User: How does this starting nanobody sit on its target, a DUF4145 domain-containing protein from Mycobacteriaceae?

Target: MTEESTRSKMPISYSELALLEPKAAVLLMFNHLEGLLKRSFKHQYPDERQPDNVAALTKKLVSKGVIDARLKGRLDDLRERRNRIAHDDPRVTHQEADHYFNSLGDALHELTHTSLYR

Starting nanobody: EVQLVESGGGLVQAGGSLRLSCAASGRTFGIYDMGWFRQAPGKERTFVARIFIFNDVTYYADSVKGRFTISRDNAKNTVYLQMNSLKPEDTAIYYCAAINPFSSSDRVDYWGQGTQVTVSS

Predicted complex (target, then binder):
Amino acid sequence: MTEESTRSKMPISYSELALLEPKAAVLLMFNHLEGLLKRSFKHQYPDERQPDNVAALTKKLVSKGVIDARLKGRLDDLRERRNRIAHDDPRVTHQEADHYFNSLGDALHELTHTSLYR
Amino acid sequence: EVQLVESGGGLVQAGGSLRLSCAASGRTFGIYDMGWFRQAPGKERTFVARIFIFNDVTYYADSVKGRFTISRDNAKNTVYLQMNSLKPEDTAIYYCAAINPFSSSDRVDYWGQGTQVTVSS
């Protein structure tokens, strides 16, 4: 039985979470990106109906010219990977979770160059 | 364009206190972890403190734990570093950093220009 204080401590970074709980890290990190996108959309377009999910949100951002089809494709791939892990994949290595993190990070960085965050 | 501007550095006696501020432009403040790094003369830039965007958990380098406190004010888009019990070893240029919350390598996407802290004995 591990000591409660050691087991309950939150990791410093998502890379540490990937070492400890790779599947949970992927699920958590995508949910955080989704939350960031929803808040940013509401801030930029306060008079528009908030899209219900990230797929609808990214489709709307393309129609507004905020992101291009390439960035939407990247975001869609990240969402679909999360969905497969949540439903079907019983194992995720920490290396796979690290790759997912860096792909999310790259997508975030690209988003910061769009009108959504300027 | 993303800009981070530090302030609050200066000369202080050992045992004293300083509070550093970092103002972030645009909406990047609400999407990045924020952190502080420092670079002593002739040395590499090293980690000091980080505050996570999603849960406000804070982490510190061992050399500053218990003496420094990182915090943020979302209304002012500002992150702070409260530095107490300062030592000559804390003398450095302090840099504000926007740390990618998703990077496995704790990648810094944006740096400030730095503010000098000098602790005299």

Reply: All structures and binding effects here are computed predictions, not experimental results. Numbering runs sequentially along each chain, without an antibody scheme.

The binder meets a largely helical surface. In CDR3, F102 nestles among target M29, H32, L33, L36, L104, G105 and L108, while R107, D109 and Y110 make polar contacts nearby. CDR1 reaches target H43, Q44, T112 and the C-terminal tail. CDR2 lies against target H32, L36 and the N-terminal region.

User: What does Y32F/D109Q do?

Reply: It scores far below the starting design. Originally, binder Y32 rests against target T112, and binder D109 hydrogen-bonds to target H109. The variant removes a hydroxyl and a negative charge, but has no reliable pose to show which loss matters.

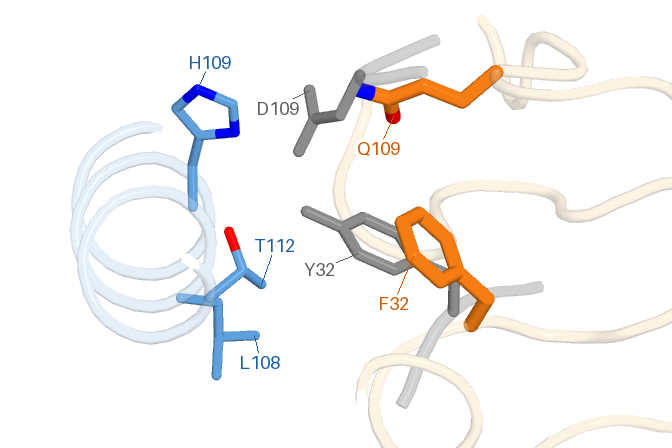
Y32F/D109Q beside target L108, H109 and T112, with old side chains gray, new ones orange and target residues blue. Throughout, dashed lines are the polar contacts of just the one model drawn; only those that persist from model to model count as bonds in the text.

User: How about R107H/Y110H?

Reply: The modelled interface deteriorates sharply. Binder R107 normally forms a salt bridge with target D106 and a hydrogen bond to the target G105 backbone, while binder Y110 bonds to target T112. Histidine is shorter than either and mostly uncharged, so it may not sustain these links, though the variant's placement is too uncertain to tell.

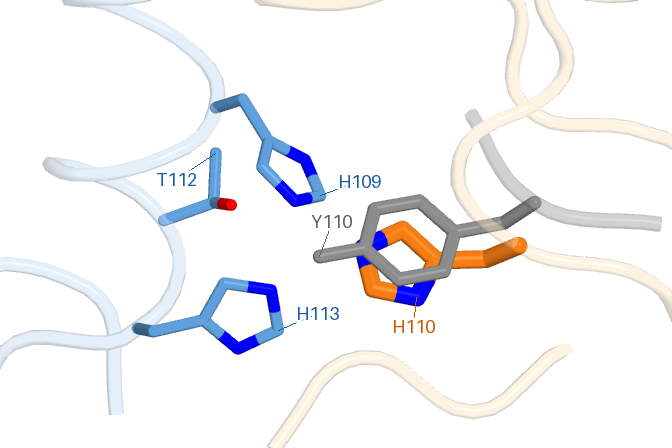
Y110H with target H109, T112 and H113.

User: And N55Y/R107N?

Reply: This pair comes out far behind in the prediction, with no dependable pose. Binder N55 only grazes target M10, whereas asparagine at binder 107 cannot form arginine's salt bridge. Losing that charge is a plausible cause shared with the previous variant, but the bulky new tyrosine could also contribute.

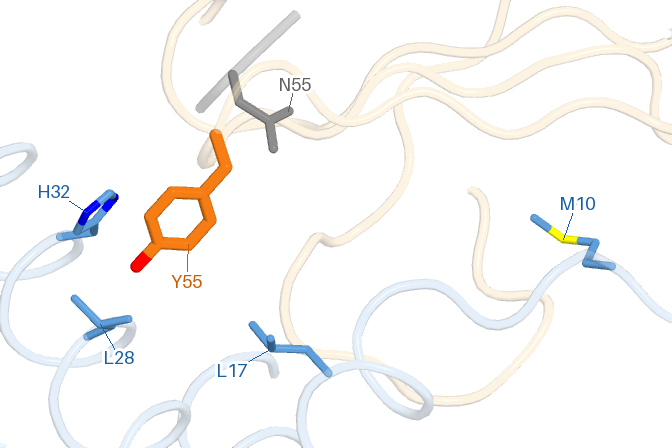
N55Y with target M10, L17, L28 and H32.

User: What happens with Y32P/S103D?

Reply: It scores far below the start, and no convincing complex emerges. Proline removes the binder ring lying against target T112 and constrains the CDR1 backbone. Aspartate adds charge where binder S103 brushes target N102. Either could be disruptive.

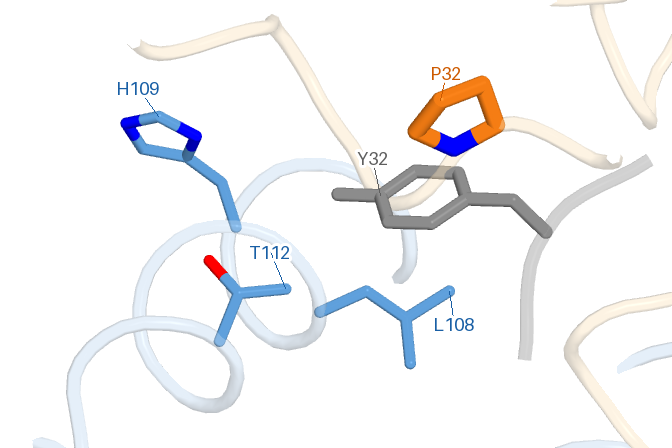
Y32P with target L108, H109 and T112.

User: What about S105T alone?

Reply: The prediction is essentially unchanged. Neither serine nor threonine at this CDR3 position keeps a steady contact with the target, so the extra methyl group apparently has little to act on. The starting design remains the incumbent, the best so far.

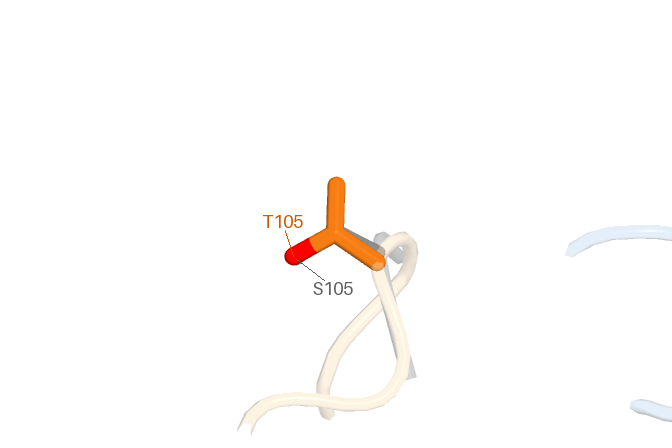
S105T, with no target residue close enough to draw.

User: How does I31V/F52Y fare?

Reply: The modelled interface improves, making this the new incumbent. In CDR1, V31 keeps isoleucine's contacts with target L36 and Y117 and adds L108. Binder R27 gains a backbone-to-backbone hydrogen bond with target Y117, and binder T28 meets target T112. In CDR2, Y52 loses phenylalanine's contact with target I12. The smaller valine may let CDR1 settle closer, although this pair cannot establish that.

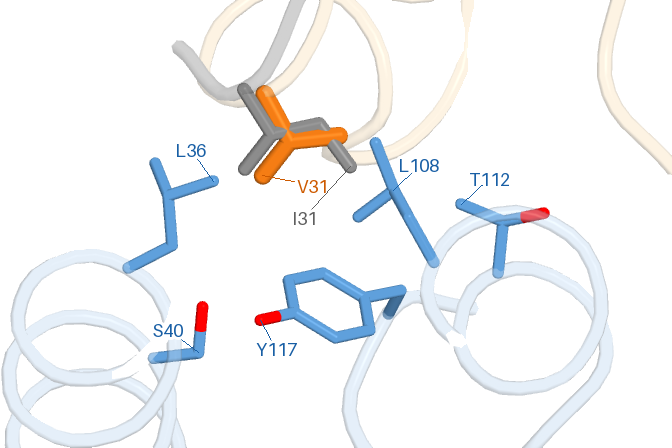
I31V with target L36, S40, L108, T112 and Y117.

User: What does F54I/D106M do on that background?

Reply: It scores above the incumbent, and both substitutions carry forward. Binder F54 touches target Y14, H32 and L36, while isoleucine retains only Y14. Binder position 106 has no persistent target contact as aspartate or methionine. The contacts don't explain the gain, and neither substitution can take the credit alone.

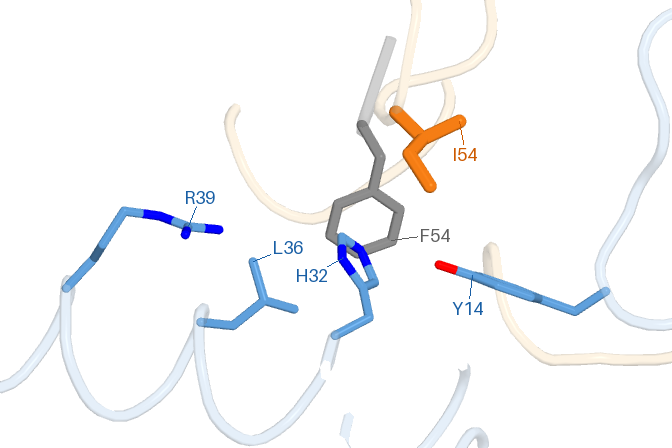
F54I with target Y14, H32, L36 and R39.

User: And Y52F/Y59T?

Reply: It comes out about level, so the incumbent stays. Phenylalanine at binder 52 regains target I12. Threonine at 59 gives up tyrosine's packing against target M10 and just brushes I12, while binder S104 loses contact with target F101. These changes may offset one another, or may each matter little.

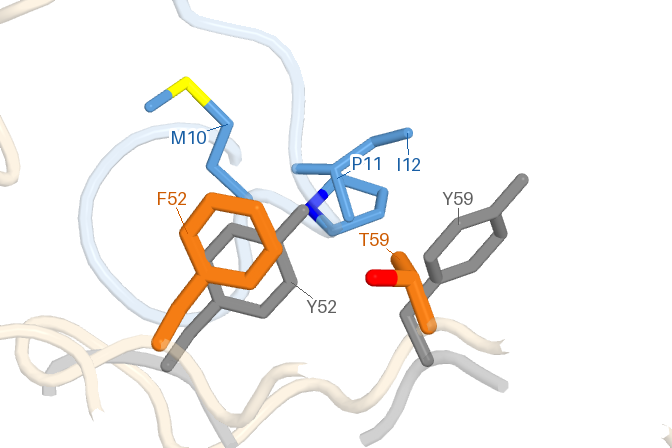
Y52F/Y59T with target M10, P11 and I12.

User: What is the effect of F102I?

Reply: The variant falls far behind in the prediction. In the incumbent, binder F102 is surrounded by target Y14, M29, H32, L33, F101, L104, G105 and L108. Isoleucine is also hydrophobic, yet yields no trustworthy pose. This single substitution suggests that the pocket needs the size and flat shape of the aromatic ring.

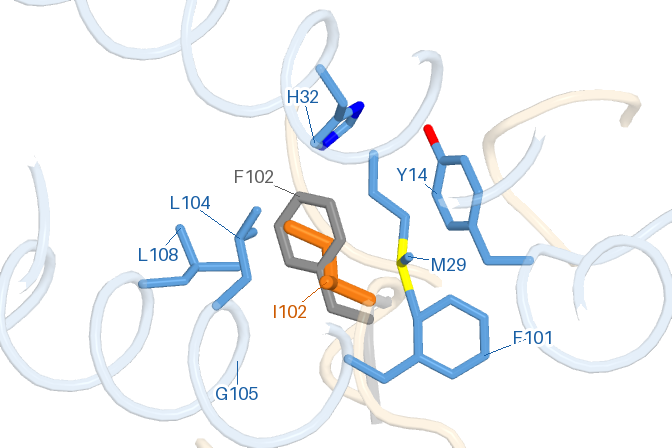
F102I with target Y14, M29, H32, F101, L104, G105 and L108.

User: How about T28I?

Reply: It comes out ahead and becomes the incumbent. Both residues at this CDR1 position lie against target T112, so the partner is unchanged. Isoleucine replaces a hydroxyl with more hydrocarbon, which probably makes a better nonpolar contact there.

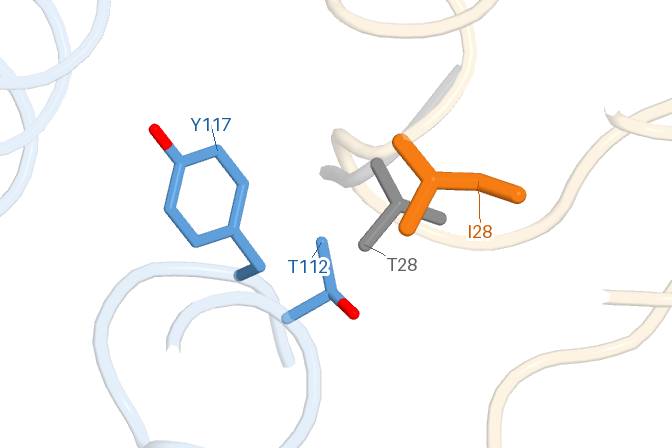
T28I with target T112 and Y117.

User: What happens with V31I/N55M?

Reply: The modelled interface deteriorates, and neither substitution is kept. Binder I31 still touches target L36 and Y117 but loses L108. Methionine at binder 55 loses asparagine's faint contact with target I12. The result fits the earlier hint that valine suits position 31, though both comparisons involve a second substitution.

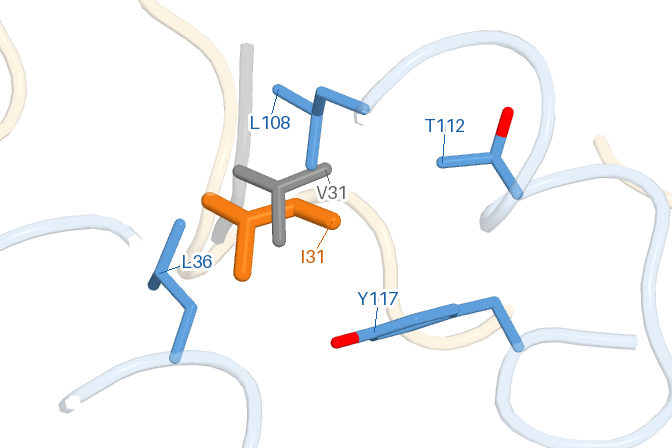
V31I with target L36, L108, T112 and Y117.

User: And Y32G/F102N?

Reply: This scores far below the incumbent and cannot be placed with confidence. Glycine removes the binder side chain resting against target L108 and T112. Asparagine puts a small polar group where phenylalanine fills the hydrophobic pocket. Given F102I, the change at binder 102 might suffice, but Y32G could add to it.

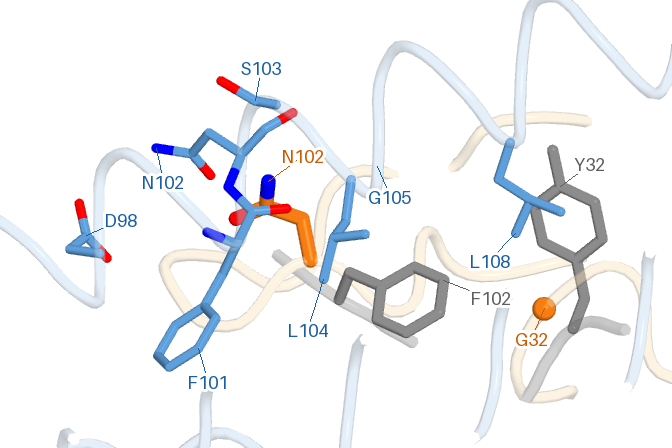
Y32G/F102N laid onto the earlier design's pose, with target D98, F101, N102, S103, L104, G105 and L108.

User: What does G30L do?

Reply: The modelled interface improves, and L30 carries forward. Glycine at this CDR1 position only skims target L36 and R39. Leucine lies against target S40 and H43, and its backbone hydrogen-bonds to R39. Binder R27 loses a hydrogen bond to target H43 but gains bonds to the backbones of S115 and R118. In CDR2, I54 trades target Y14 for H32, and Y52 leaves target S13. Leucine seems to fill unused space and help seat CDR1 against the tail.

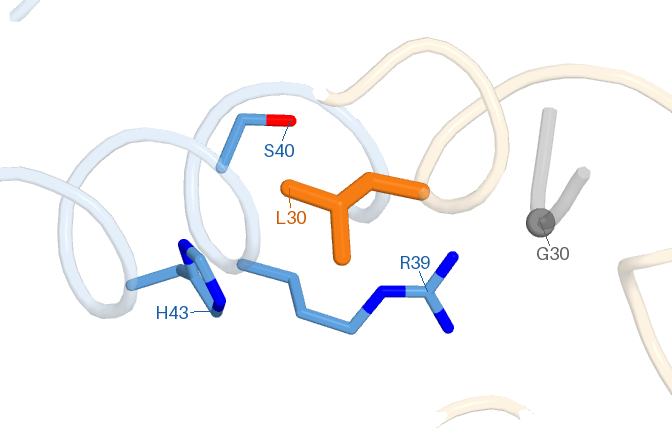
G30L with target R39, S40 and H43.

User: And L30S?

Reply: Serine comes out behind in the prediction, so leucine stays. The contacts with target R39, S40 and H43 give way to a light touch on L36, and binder R27 loses its hydrogen bonds to target Q44, S115 and R118. Binder F102 gains target M29 and binder S104 bonds to target D98, apparently without compensating. With both glycine and serine trailing leucine, nonpolar bulk is the likely advantage.

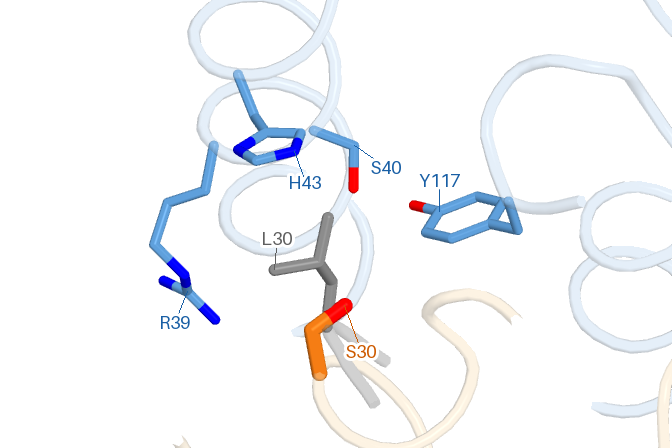
L30S with target R39, S40, H43 and Y117.

User: How does S103G fare?

Reply: It scores about the same, leaving the incumbent in place. Binder S103 lightly touches target S15, F101 and N102, and glycine grazes only F101. Binder S104 loses its hydrogen bonds to target N102, while binder F102 and R107 gain packing against target M29 and G105, respectively. The side chain at 103 looks dispensable.

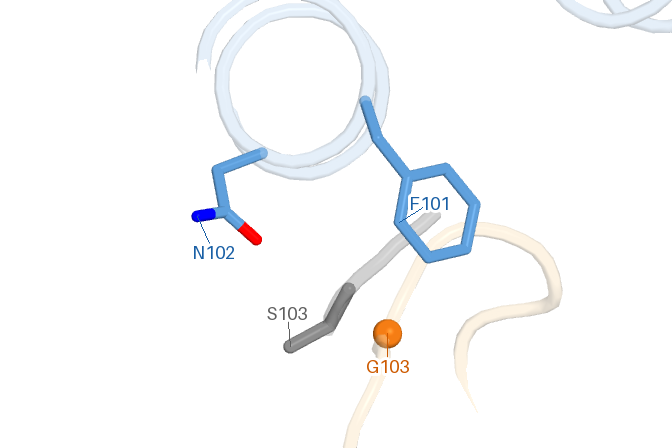
S103G with target F101 and N102.

User: What about S104R/D109Q?

Reply: The modelled interface deteriorates greatly. Binder R104 exchanges serine's hydrogen bonds to target N102 for a salt bridge with D98, a backbone hydrogen bond to S15 and packing against S15, D98 and F101. Binder Q109 keeps the hydrogen bond and packing with target H109, and binder F102 gains target M29. These contacts don't account for the drop. D109Q also appears in the unfavorable Y32F/D109Q, so the lost charge is a suspect, but arginine's bulk could matter too.

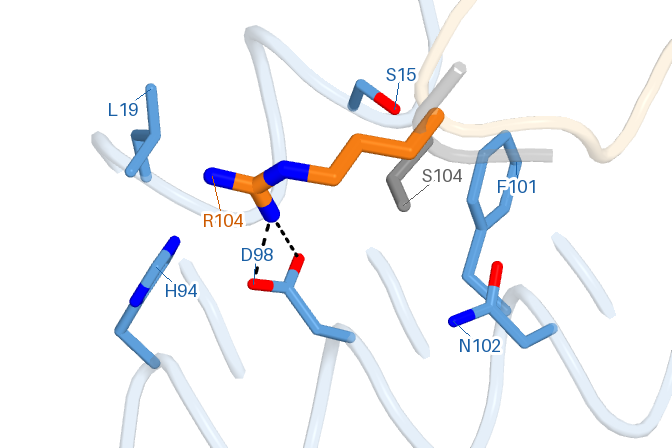
S104R with target S15, L19, H94, D98, F101 and N102.

User: Which design is best overall?

Reply: The one carrying T28I/G30L/I31V/F52Y/F54I/D106M. It scores far above the start, and its interface is predicted with confidence.

Final nanobody: EVQLVESGGGLVQAGGSLRLSCAASGRIFLVYDMGWFRQAPGKERTFVARIYIINDVTYYADSVKGRFTISRDNAKNTVYLQMNSLKPEDTAIYYCAAINPFSSSMRVDYWGQGTQVTVSS

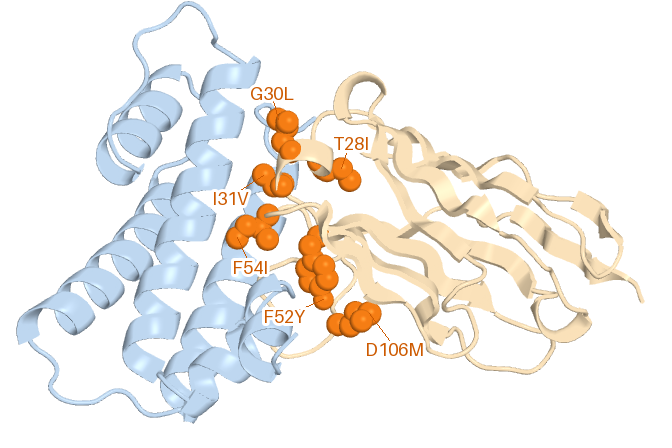
The final complex, with the target pale blue, the binder pale orange and side chains that differ from the start as orange spheres.

User: What does this target want from a binder?

Reply: The predictions favor an aromatic anchor at binder 102, where phenylalanine fills the pocket around target H32, L33, L36, F101, L104, G105 and L108. They also favor nonpolar CDR1 side chains of suitable size: isoleucine at 28 against target T112, leucine at 30 against target S40 and H43, and probably valine at 31 between target L36, L108 and Y117.

Polar contacts surround this core. Binder R27 bonds to target Q44 and the tail backbone, R107 pairs with target D106, and Y32, D109 and Y110 engage target H109 and T112. Every variant altering binder 32, 107, 109 or 110 scores far lower, so these residues are best retained, although none is changed alone. Modest changes at binder 103 and 105 appear tolerated.

The predictions argue against replacing the ring at binder 102, shrinking the side chain at 30, or assuming that an added salt bridge means a better interface.